# A minibinder against carbon monoxide dehydrogenase subunit G

The surface this binder covers on carbon monoxide dehydrogenase subunit G, from Bacillota, centres on a glycine-proline turn. The flanking strands carry valines and arginines, and a neighbouring helical patch mixes hydrophobic and polar side chains.

Target sequence: MHLHYDGELTIAAPQEKVWEFINDPARVGPCLPDLQQLDIKDERHFDAVVRIGVGPVRGRFRMEVELQPEEAPRRGGLRLRGSGMGSGLQLQARIELEPAGDGTTRFRWEADADVSGPLATVGGRLLDNQARKVTEQLFASIRASLENGARTGPAGSSAASEGA

Starting 90-residue minibinder: MKLEVGKKYRMYIDFDGDITVHEALLTRLDGDRITLAVYVKALDLYVVYNLEKIGDNRYFGIASVVILENGKYRTLFQYENYVRLEEINQ

The two are predicted to dock like this:
Amino acid sequence: MHLHYDGELTIAAPQEKVWEFINDPARVGPCLPDLQQLDIKDERHFDAVVRIGVGPVRGRFRMEVELQPEEAPRRGGLRLRGSGMGSGLQLQARIELEPAGDGTTRFRWEADADVSGPLATVGGRLLDNQARKVTEQLFASIRASLENGARTGPAGSSAASEGA
Amino acid sequence: MKLEVGKKYRMYIDFDGDITVHEALLTRLDGDRITLAVYVKALDLYVVYNLEKIGDNRYFGIASVVILENGKYRTLFQYENYVRLEEINQ
């Protein structure tokens, strides 16, 4: 099953700060909703385990993420390979940053995903619910961290994750 | 609490600290092992819990997400759950 999502938001932070944030596993990784485990491998690679579900239908999804900067500070993306609940996921995302005036940044993104196994059979309702949850919470957390200017290491960033 | 097959119970599901509450039908009771079924209206499917008692009204085991296809049930995927049961009074 192939899925496509896209969106756009404006972040009240300079483009260079947005770029640095989203390309740092230690800063972007904690922005994942329902994060259970985060394992930073290096400057471009991290693994994560997240909770997903609708009502009593619950599961853990393990993800391997490779951040893919292309043209700093403007274009990049990521590749994600995931598994959980007997299913597989391959996702490729692309992002583009543009100045939006007055020290703000326009953030455009798109993602293409291929889902295999039982989750593809349950279909788009479960997957769309999770995609909506992930995208809304992820970008709210990213925006909150950047707009508050209160970026510290993961040990000192609890206020930013709660502020999303 | 005394369990009876065919009765409904209030079921608290603990999945990694995320607690949700559902109405479940007890379909099997065999010593310390029970089977509960929950209908998920939003997805038009069932979750079937095969659990073993681990304490007072507390259970642990396998949840199976099940659909009905062509008159037959098919398990889509499974996961582990901690469960606590309460009676539904009135």
């Amino acid at each position: 099953m192939h899925l496509h999502y896209d969106g756009e938001l404006t972040i009240a932070a300079p483009q260079e700060k947005v770029w640095e944030f989203i390309n740092d596993p230690a800063r972007v990784g904690p922005c994942l909703p329902d994060l259970q485990q985060l394992d930073i491998k290096d400057e471009r690679h991290f693994d994560a385990v997240v909770r997903i579900g609708v009502g009593p239908v619950r599961g853990r999804f393990r993800m391997e993420v490779e951040l893919q900067p292309e043209e700093a500070p403007r274009r990049g993306g990521l590749r994600l390979r995931g598994s959980g609940m007997g299913s597989g996921l391959q996702l490729q995302a692309r992002i583009e940053l543009e100045p939006a005036g007055d020290g703000t940044t326009r953030f455009r993104w798109e993602a293409d995903a291929d889902v295999s196994g039982p989750l593809a059979t349950v279909g788009g309702r479960l997957l769309d619910n999770q995609a909506r949850k992930v995208t809304e919470q992820l970008f709210a957390s990213i925006r909150a961290s950047l707009e508050n200017g209160a970026r510290t290491g993961p040990a000192g960033s609890s206020a930013a994750s709660e502020g999303a | 609490m005394k369990l009876e097959v065919g009765k409904k119970y209030r079921m608290y599901i603990d999945f990694d600290g995320d607690i949700t509450v559902h109405e479940a039908l007890l379909t099997r009771l065999d010593g310390d092992r029970i089977t509960l079924a929950v209908y998920v209206k939003a997805l038009d499917l069932y979750v079937v819990y095969n659990l073993e008692k681990i304490g007072d009204n507390r259970y642990f085991g396998i949840a199976s997400v099940v659909i009905l296809e062509n008159g037959k049930y098919r398990t889509l995927f499974q996961y582990e759950n901690y469960v606590r049961l309460e009676e539904i009074n009135q």

All structures here are computed, so every effect on binding is a prediction rather than a measurement. Mutations always refer to the binder.

## The arginine strands and helical edge

Against the starting design, Asp18Ala is predicted to make a poorer binder. Binder Asp18, on strand 2, lies against target Arg51 and forms a salt bridge with Arg58. The variant cannot be placed reliably, plausibly because that charge pairing is gone.

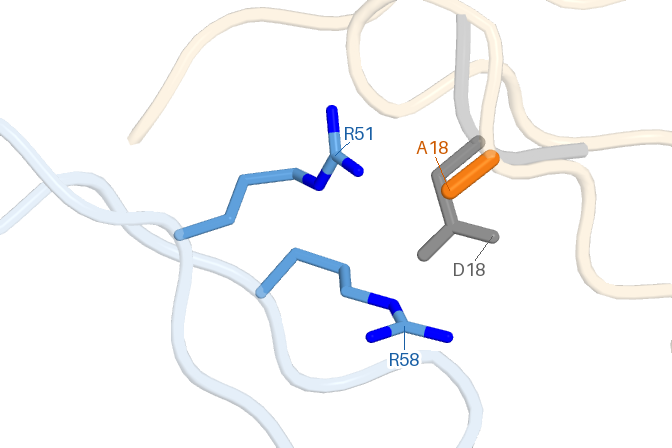
Asp18Ala overlaid on the earlier pose, with the old side chain gray, the new one orange, and target Arg51 and Arg58 blue. Each close-up shows one of several predicted models, with close polar atoms joined by dashes; the discussion ignores those that don't recur across predictions.

The modelled outcome of Leu45Tyr is a less stable complex. The strand 4 leucine only grazes target Val57 and Val122. Tyrosine may be too bulky or polar there, though no dependable pose emerges to show it.

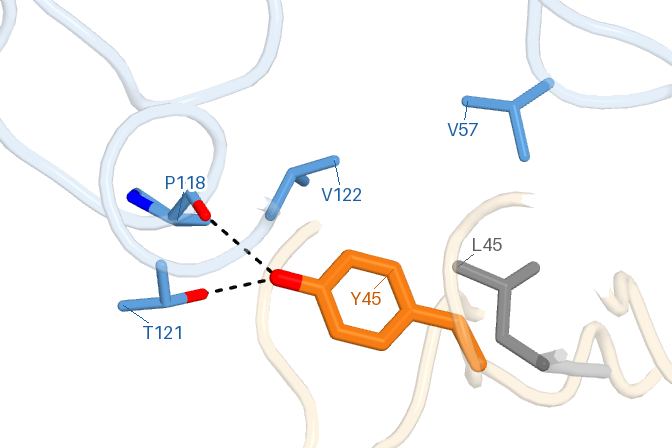
Leu45Tyr beside target Val57, Pro118, Thr121 and Val122.

Predicted affinity following Asp18Asn, Ala42Gln and Leu76Ile turns out lower. The original residues meet target Arg51 and Arg58, Arg125, and Pro118, respectively; the new contacts are uncertain. Losing the acid could contribute, but the mutations cannot be separated.

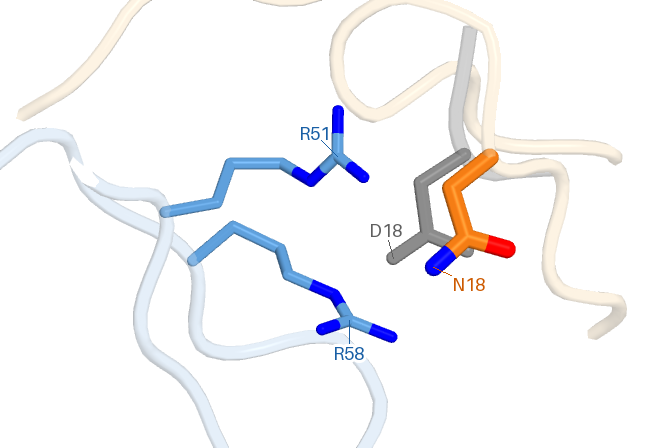
Asp18Asn overlaid on the earlier pose, near target Arg51 and Arg58.

Against the best design so far, still the starting one, Ile67Val is predicted to leave binding about the same. Shortening this strand 5 residue removes a glancing contact with target Thr121, and binder Tyr79 stops packing against target Arg58, apparently at little cost.

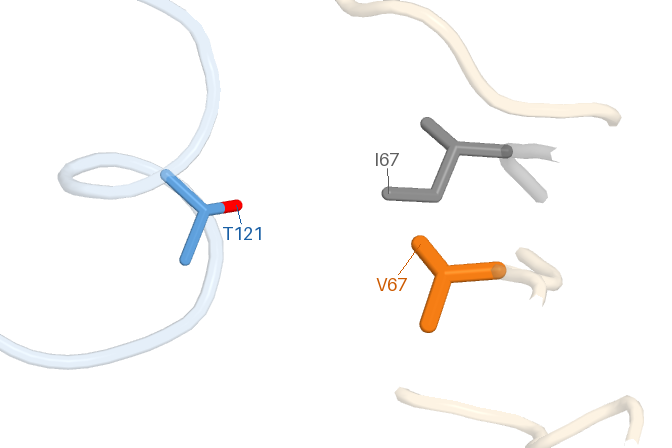
Ile67Val near target Thr121.

## The hydrophobic patch and its rim

Together, Asp18Ser, Leu43Arg and Val47Ile greatly destabilize the modelled complex, leaving no reliable pose. Binder Leu43 sits among target Val54, Val57 and Leu126, while binder Val47 brushes target Pro56 and Val57. Putting a positive charge into that patch while removing an acid probably suits this arginine-rich surface badly.

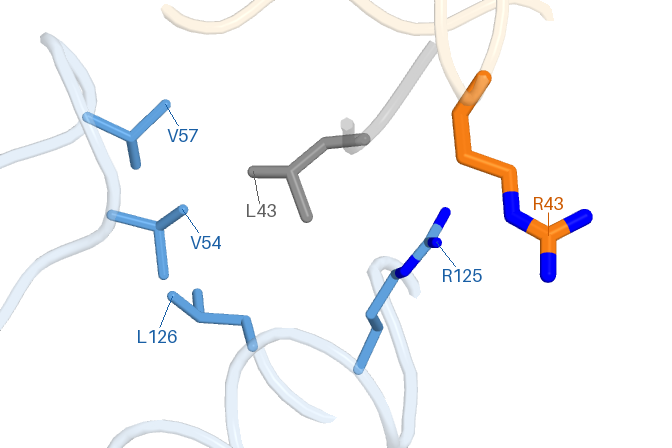
Leu43Arg overlaid on the earlier pose, with target Val54, Val57, Arg125 and Leu126.

Computed affinity after Leu43Ile is essentially unchanged. This loop residue keeps target Leu126 but loses both valines, and binder Tyr79 lets go of target Arg58. The position seems to tolerate another aliphatic shape.

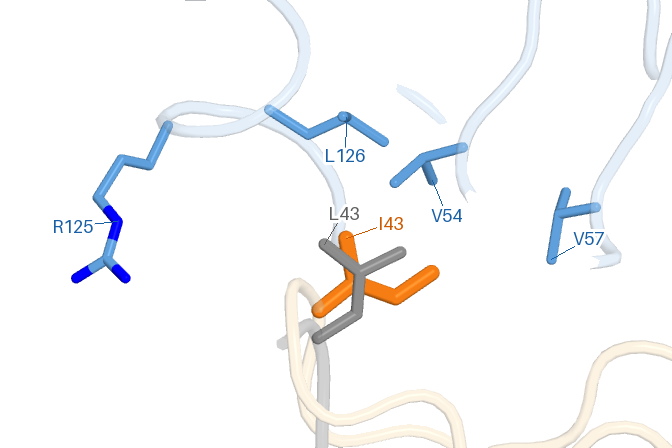
Leu43Ile with target Val54, Val57, Arg125 and Leu126.

Arg74Gln is predicted to leave the binder about as good as before. The strand 6 arginine only skims target Thr121, and glutamine makes no lasting contact, consistent with a peripheral position.

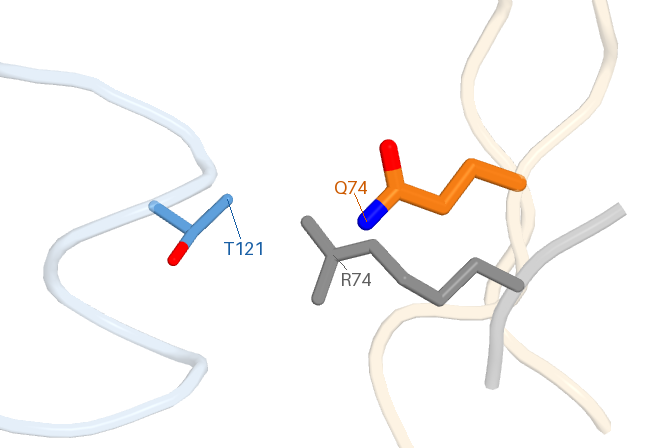
Arg74Gln near target Thr121.

Phe77Ile leaves the modelled complex about equally stable. On strand 6, phenylalanine covers target Val57, Met85 and Pro118, whereas isoleucine reaches only Pro118. Binder Tyr79 also loses target Val57 and Arg58. The contacts do not explain why this costs so little.

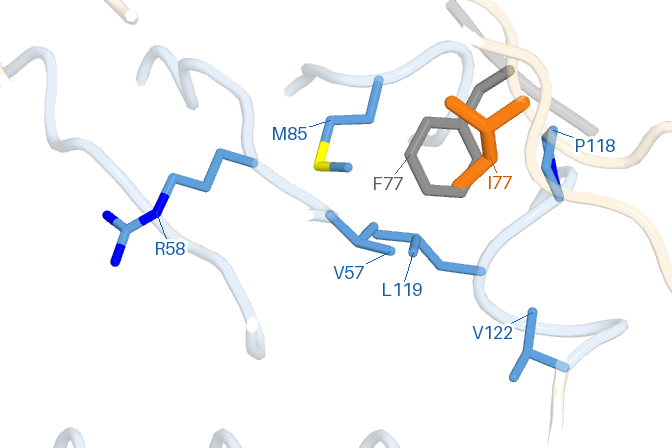
Phe77Ile with target Val57, Met85, Pro118 and their neighbours.

Predicted affinity following Phe77Lys is lower, and the binder's placement becomes uncertain. Since isoleucine is tolerated, the likely trouble is a charge beside target Val57, Met85 and Pro118, rather than loss of the ring.

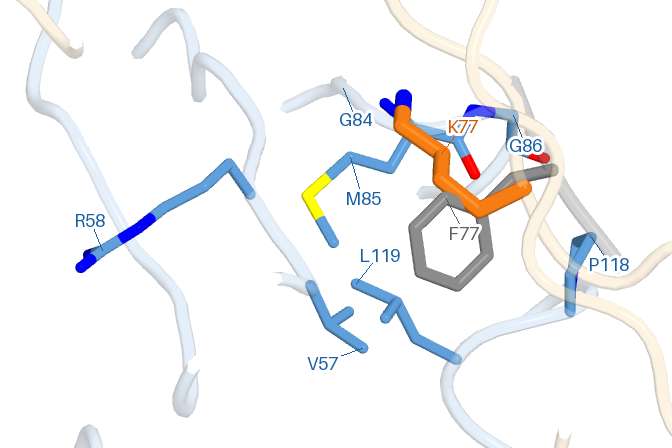
Phe77Lys overlaid on the earlier pose, near target Val57, Arg58, Met85 and Pro118.

## The flanks of the turn

Against the starting design, Asp18Glu, Val40Ile and Leu45Phe are predicted to make a poorer binder. The charge facing target Arg58 survives, but all three side chains grow, including those beside target Pro56 (position 40) and Val122 (position 45). Crowding is possible, though there is no trustworthy pose to check.

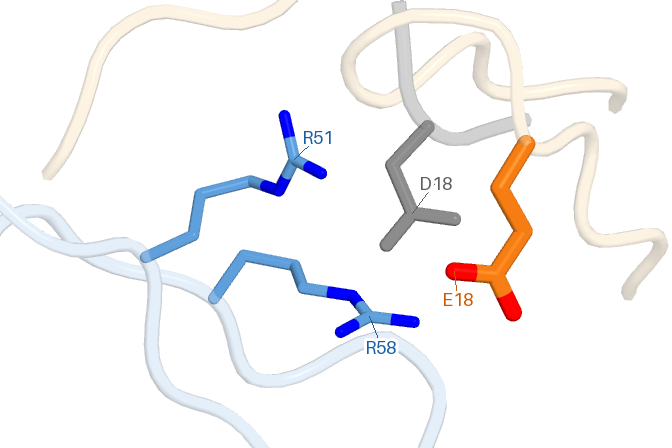
Asp18Glu overlaid on the earlier pose, near target Arg51 and Arg58.

The computed outcome of Phe15Tyr is little change in stability. The strand 1 phenylalanine spans target Arg51, Arg58, Gly59 and Arg60; tyrosine retains only Gly59, and binder Tyr79 loses target Val57 and Arg58. The contacts alone would suggest a larger penalty.

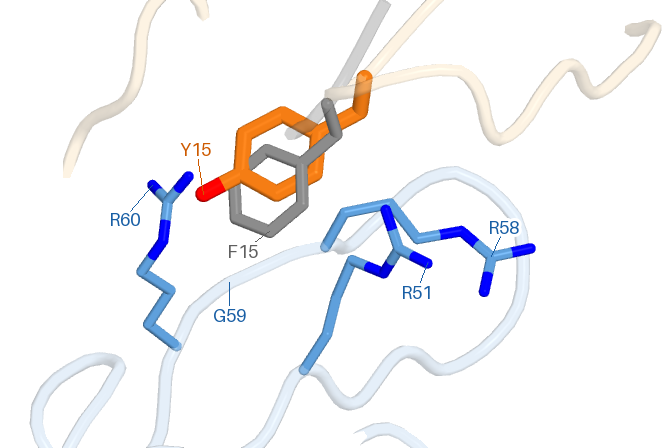
Phe15Tyr with target Arg51, Arg58, Gly59 and Arg60.

Predicted affinity following Ala42Trp turns out higher. This loop position keeps its backbone hydrogen bond to target Arg125, and the indole adds packing against Val54, Arg125, Leu126 and Asn129. Binder Val47 gains target Pro56, while binder Leu43, Val65 and Tyr79 each lose a valine contact. Bridging strand and helix with a broad ring probably outweighs those losses, and Trp42 is carried forward.

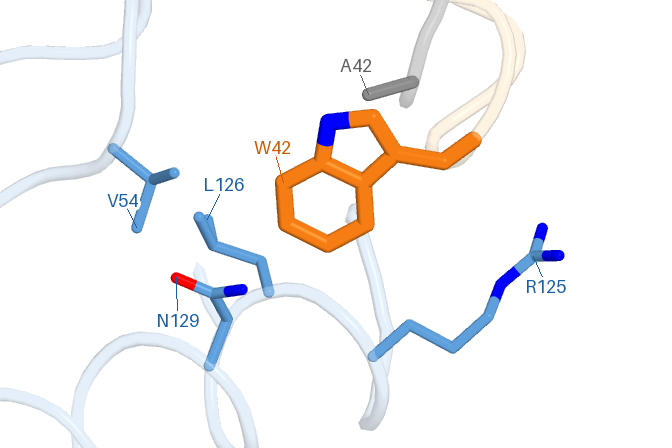
Ala42Trp with target Val54, Arg125, Leu126 and Asn129.

Against the Trp42 design, Leu43Tyr, Leu76Ile and Tyr79Asp are predicted to make a much poorer binder. Beforehand, binder Leu43 meets target Val122 and Leu126, binder Leu76 meets target Pro118, and binder Tyr79 rests on target Arg58 while hydrogen bonding to the Pro56 backbone. With the new pose unresolved, no single mutation can be blamed.

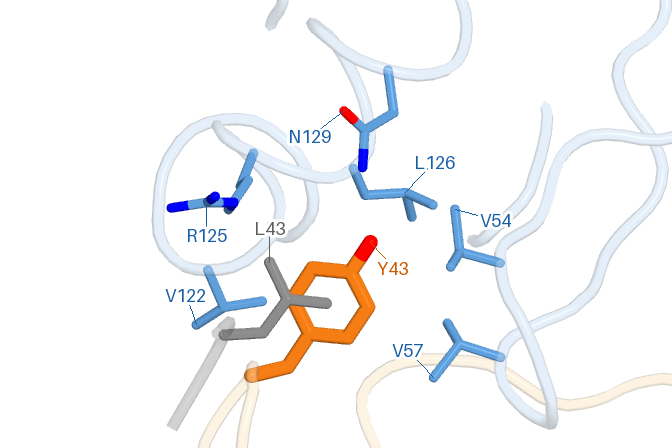
Leu43Tyr with target Val54, Val57, Val122, Arg125, Leu126 and Asn129.

## Around the backbone of the turn

Ile13Gln greatly stabilizes the modelled complex. On strand 1, isoleucine hardly reaches target Pro56, whereas glutamine hydrogen bonds to its backbone. Binder Asp18 gains a salt bridge to target Arg51, binder Thr20 a hydrogen bond to target Arg58, and binder Val38 packing on target Pro56, though Trp42 loses target Leu126. The amide plausibly anchors the turn by satisfying a carbonyl. Gln13 joins the best design so far.

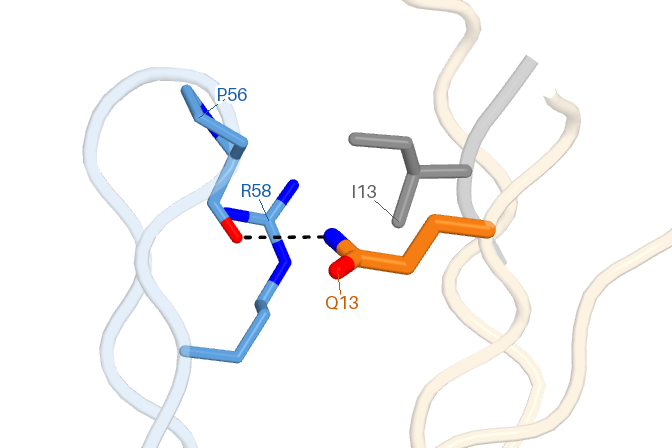
Ile13Gln with target Pro56 and Arg58.

Computed affinity after Gln13His is about the same, so glutamine stays. Histidine only brushes target Gly55, Pro56 and Arg58, and the hydrogen bond and its three accompanying gains disappear. New packing by binder Asp16, Trp42 and Tyr79 on target Arg51, Leu126 and Pro56, respectively, may compensate. That hydrogen bond therefore seems not to be essential.

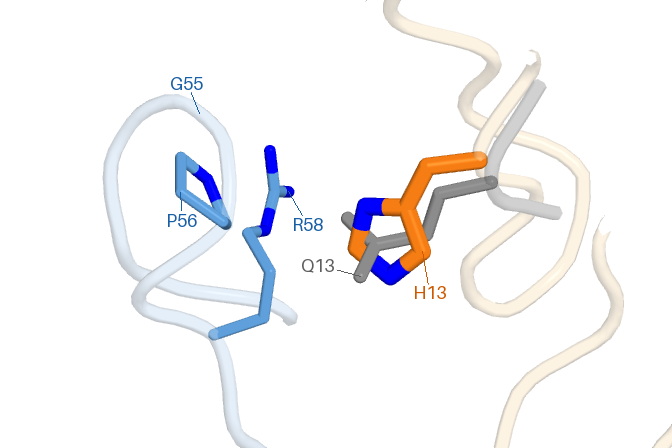
Gln13His with target Gly55, Pro56 and Arg58.

Ile67Pro, Phe77Trp and Tyr79Gln are predicted to leave a far poorer binder. The contacts explain little: tryptophan keeps target Val57, Met85 and Leu119, and both it and glutamine hydrogen bond to the target backbone. Losses include the bonds from binder Tyr79 to target Pro56 and binder Thr20 to target Arg58, and contact with target Thr121. Proline, which makes no lasting contact, may disrupt strand 5.

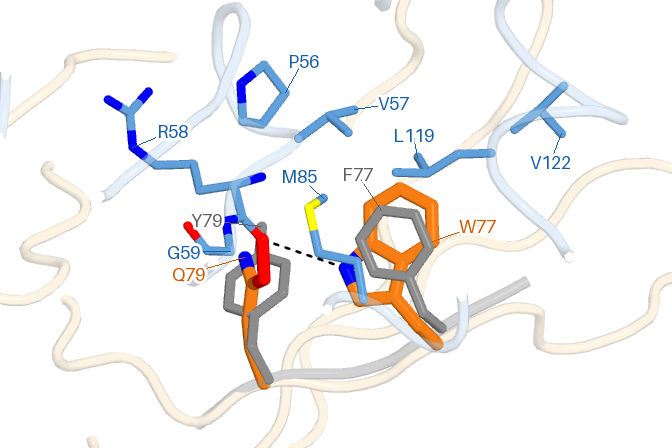
Phe77Trp and Tyr79Gln with target Pro56 through Gly59, Met85, Leu119 and Val122.

The modelled outcome of Ile19Val, Tyr79Phe and Asn81Val is a more stable complex, and all three are kept. Phenylalanine still lies against target Val57 and Arg58 but lacks tyrosine's hydrogen bonds to the Pro56 and Arg58 backbone. Binder Thr20 and Val38 also lose their contacts, and positions 19 and 81 have no steady ones before or after. The contacts do not explain the gain; the valines might favor the binder's strands.

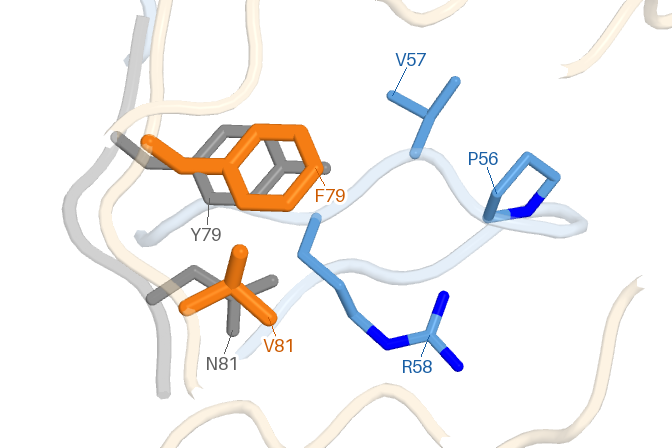
Tyr79Phe and Asn81Val with target Pro56, Val57 and Arg58.

Predicted affinity following Gln13Tyr, His22Gln and Leu43His turns out far lower, with no reliable pose. Binder Gln13 bonds to target Pro56, binder His22 rests on target Gly55 and Pro56, and binder Leu43 meets target Arg125 and Leu126. The variant may disturb the grip on turn and helix at once.

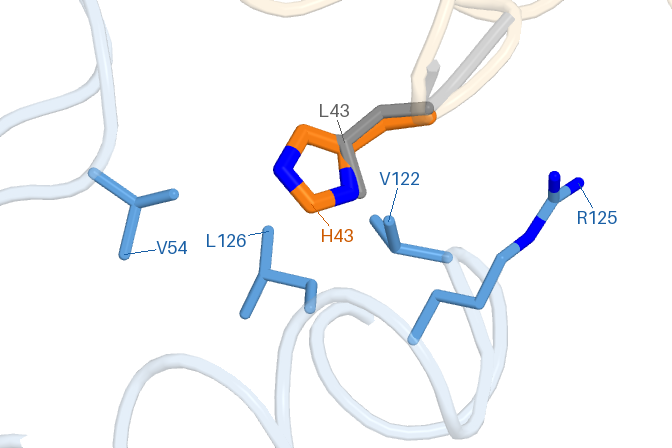
Leu43His overlaid on the earlier pose, with target Val54, Val122, Arg125 and Leu126.

## The whole interface

The best design overall carries Ile13Gln, Ile19Val, Ala42Trp, Tyr79Phe and Asn81Val, and is predicted to bind far better than the start, with a confidently modelled interface.

Final sequence: MKLEVGKKYRMYQDFDGDVTVHEALLTRLDGDRITLAVYVKWLDLYVVYNLEKIGDNRYFGIASVVILENGKYRTLFQFEVYVRLEEINQ

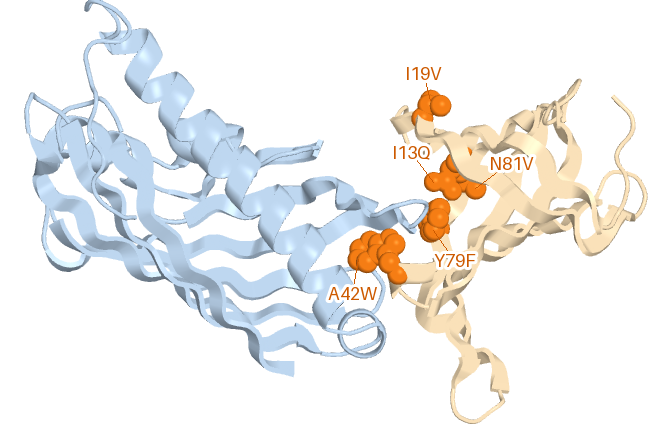
The final complex, with the target pale blue, the binder pale orange and side chains that differ from the start as orange spheres.

The predictions favor a binder that surrounds the target's turn and holds both flanks. The clearest gains come from a polar residue at binder position 13, glutamine or comparably histidine, beside target Pro56, and tryptophan at 42 between strand and helix. Binder Asp16 and Asp18 pair with the target's strand arginines, alongside an aromatic ring at 15. Binder His22, Val40 and Val47 cradle the turn, while hydrophobic residues at 43, 45, 65, 76, 77 and 79 cover target Val57 and the helical patch.

The predictions disfavor removing the acid at 18, or placing lysine at 77 or tyrosine at 45. Charged or polar residues at 43, nonaromatic polar ones at 79 and proline at 67 also look unfavorable, although that evidence comes only from combined mutations.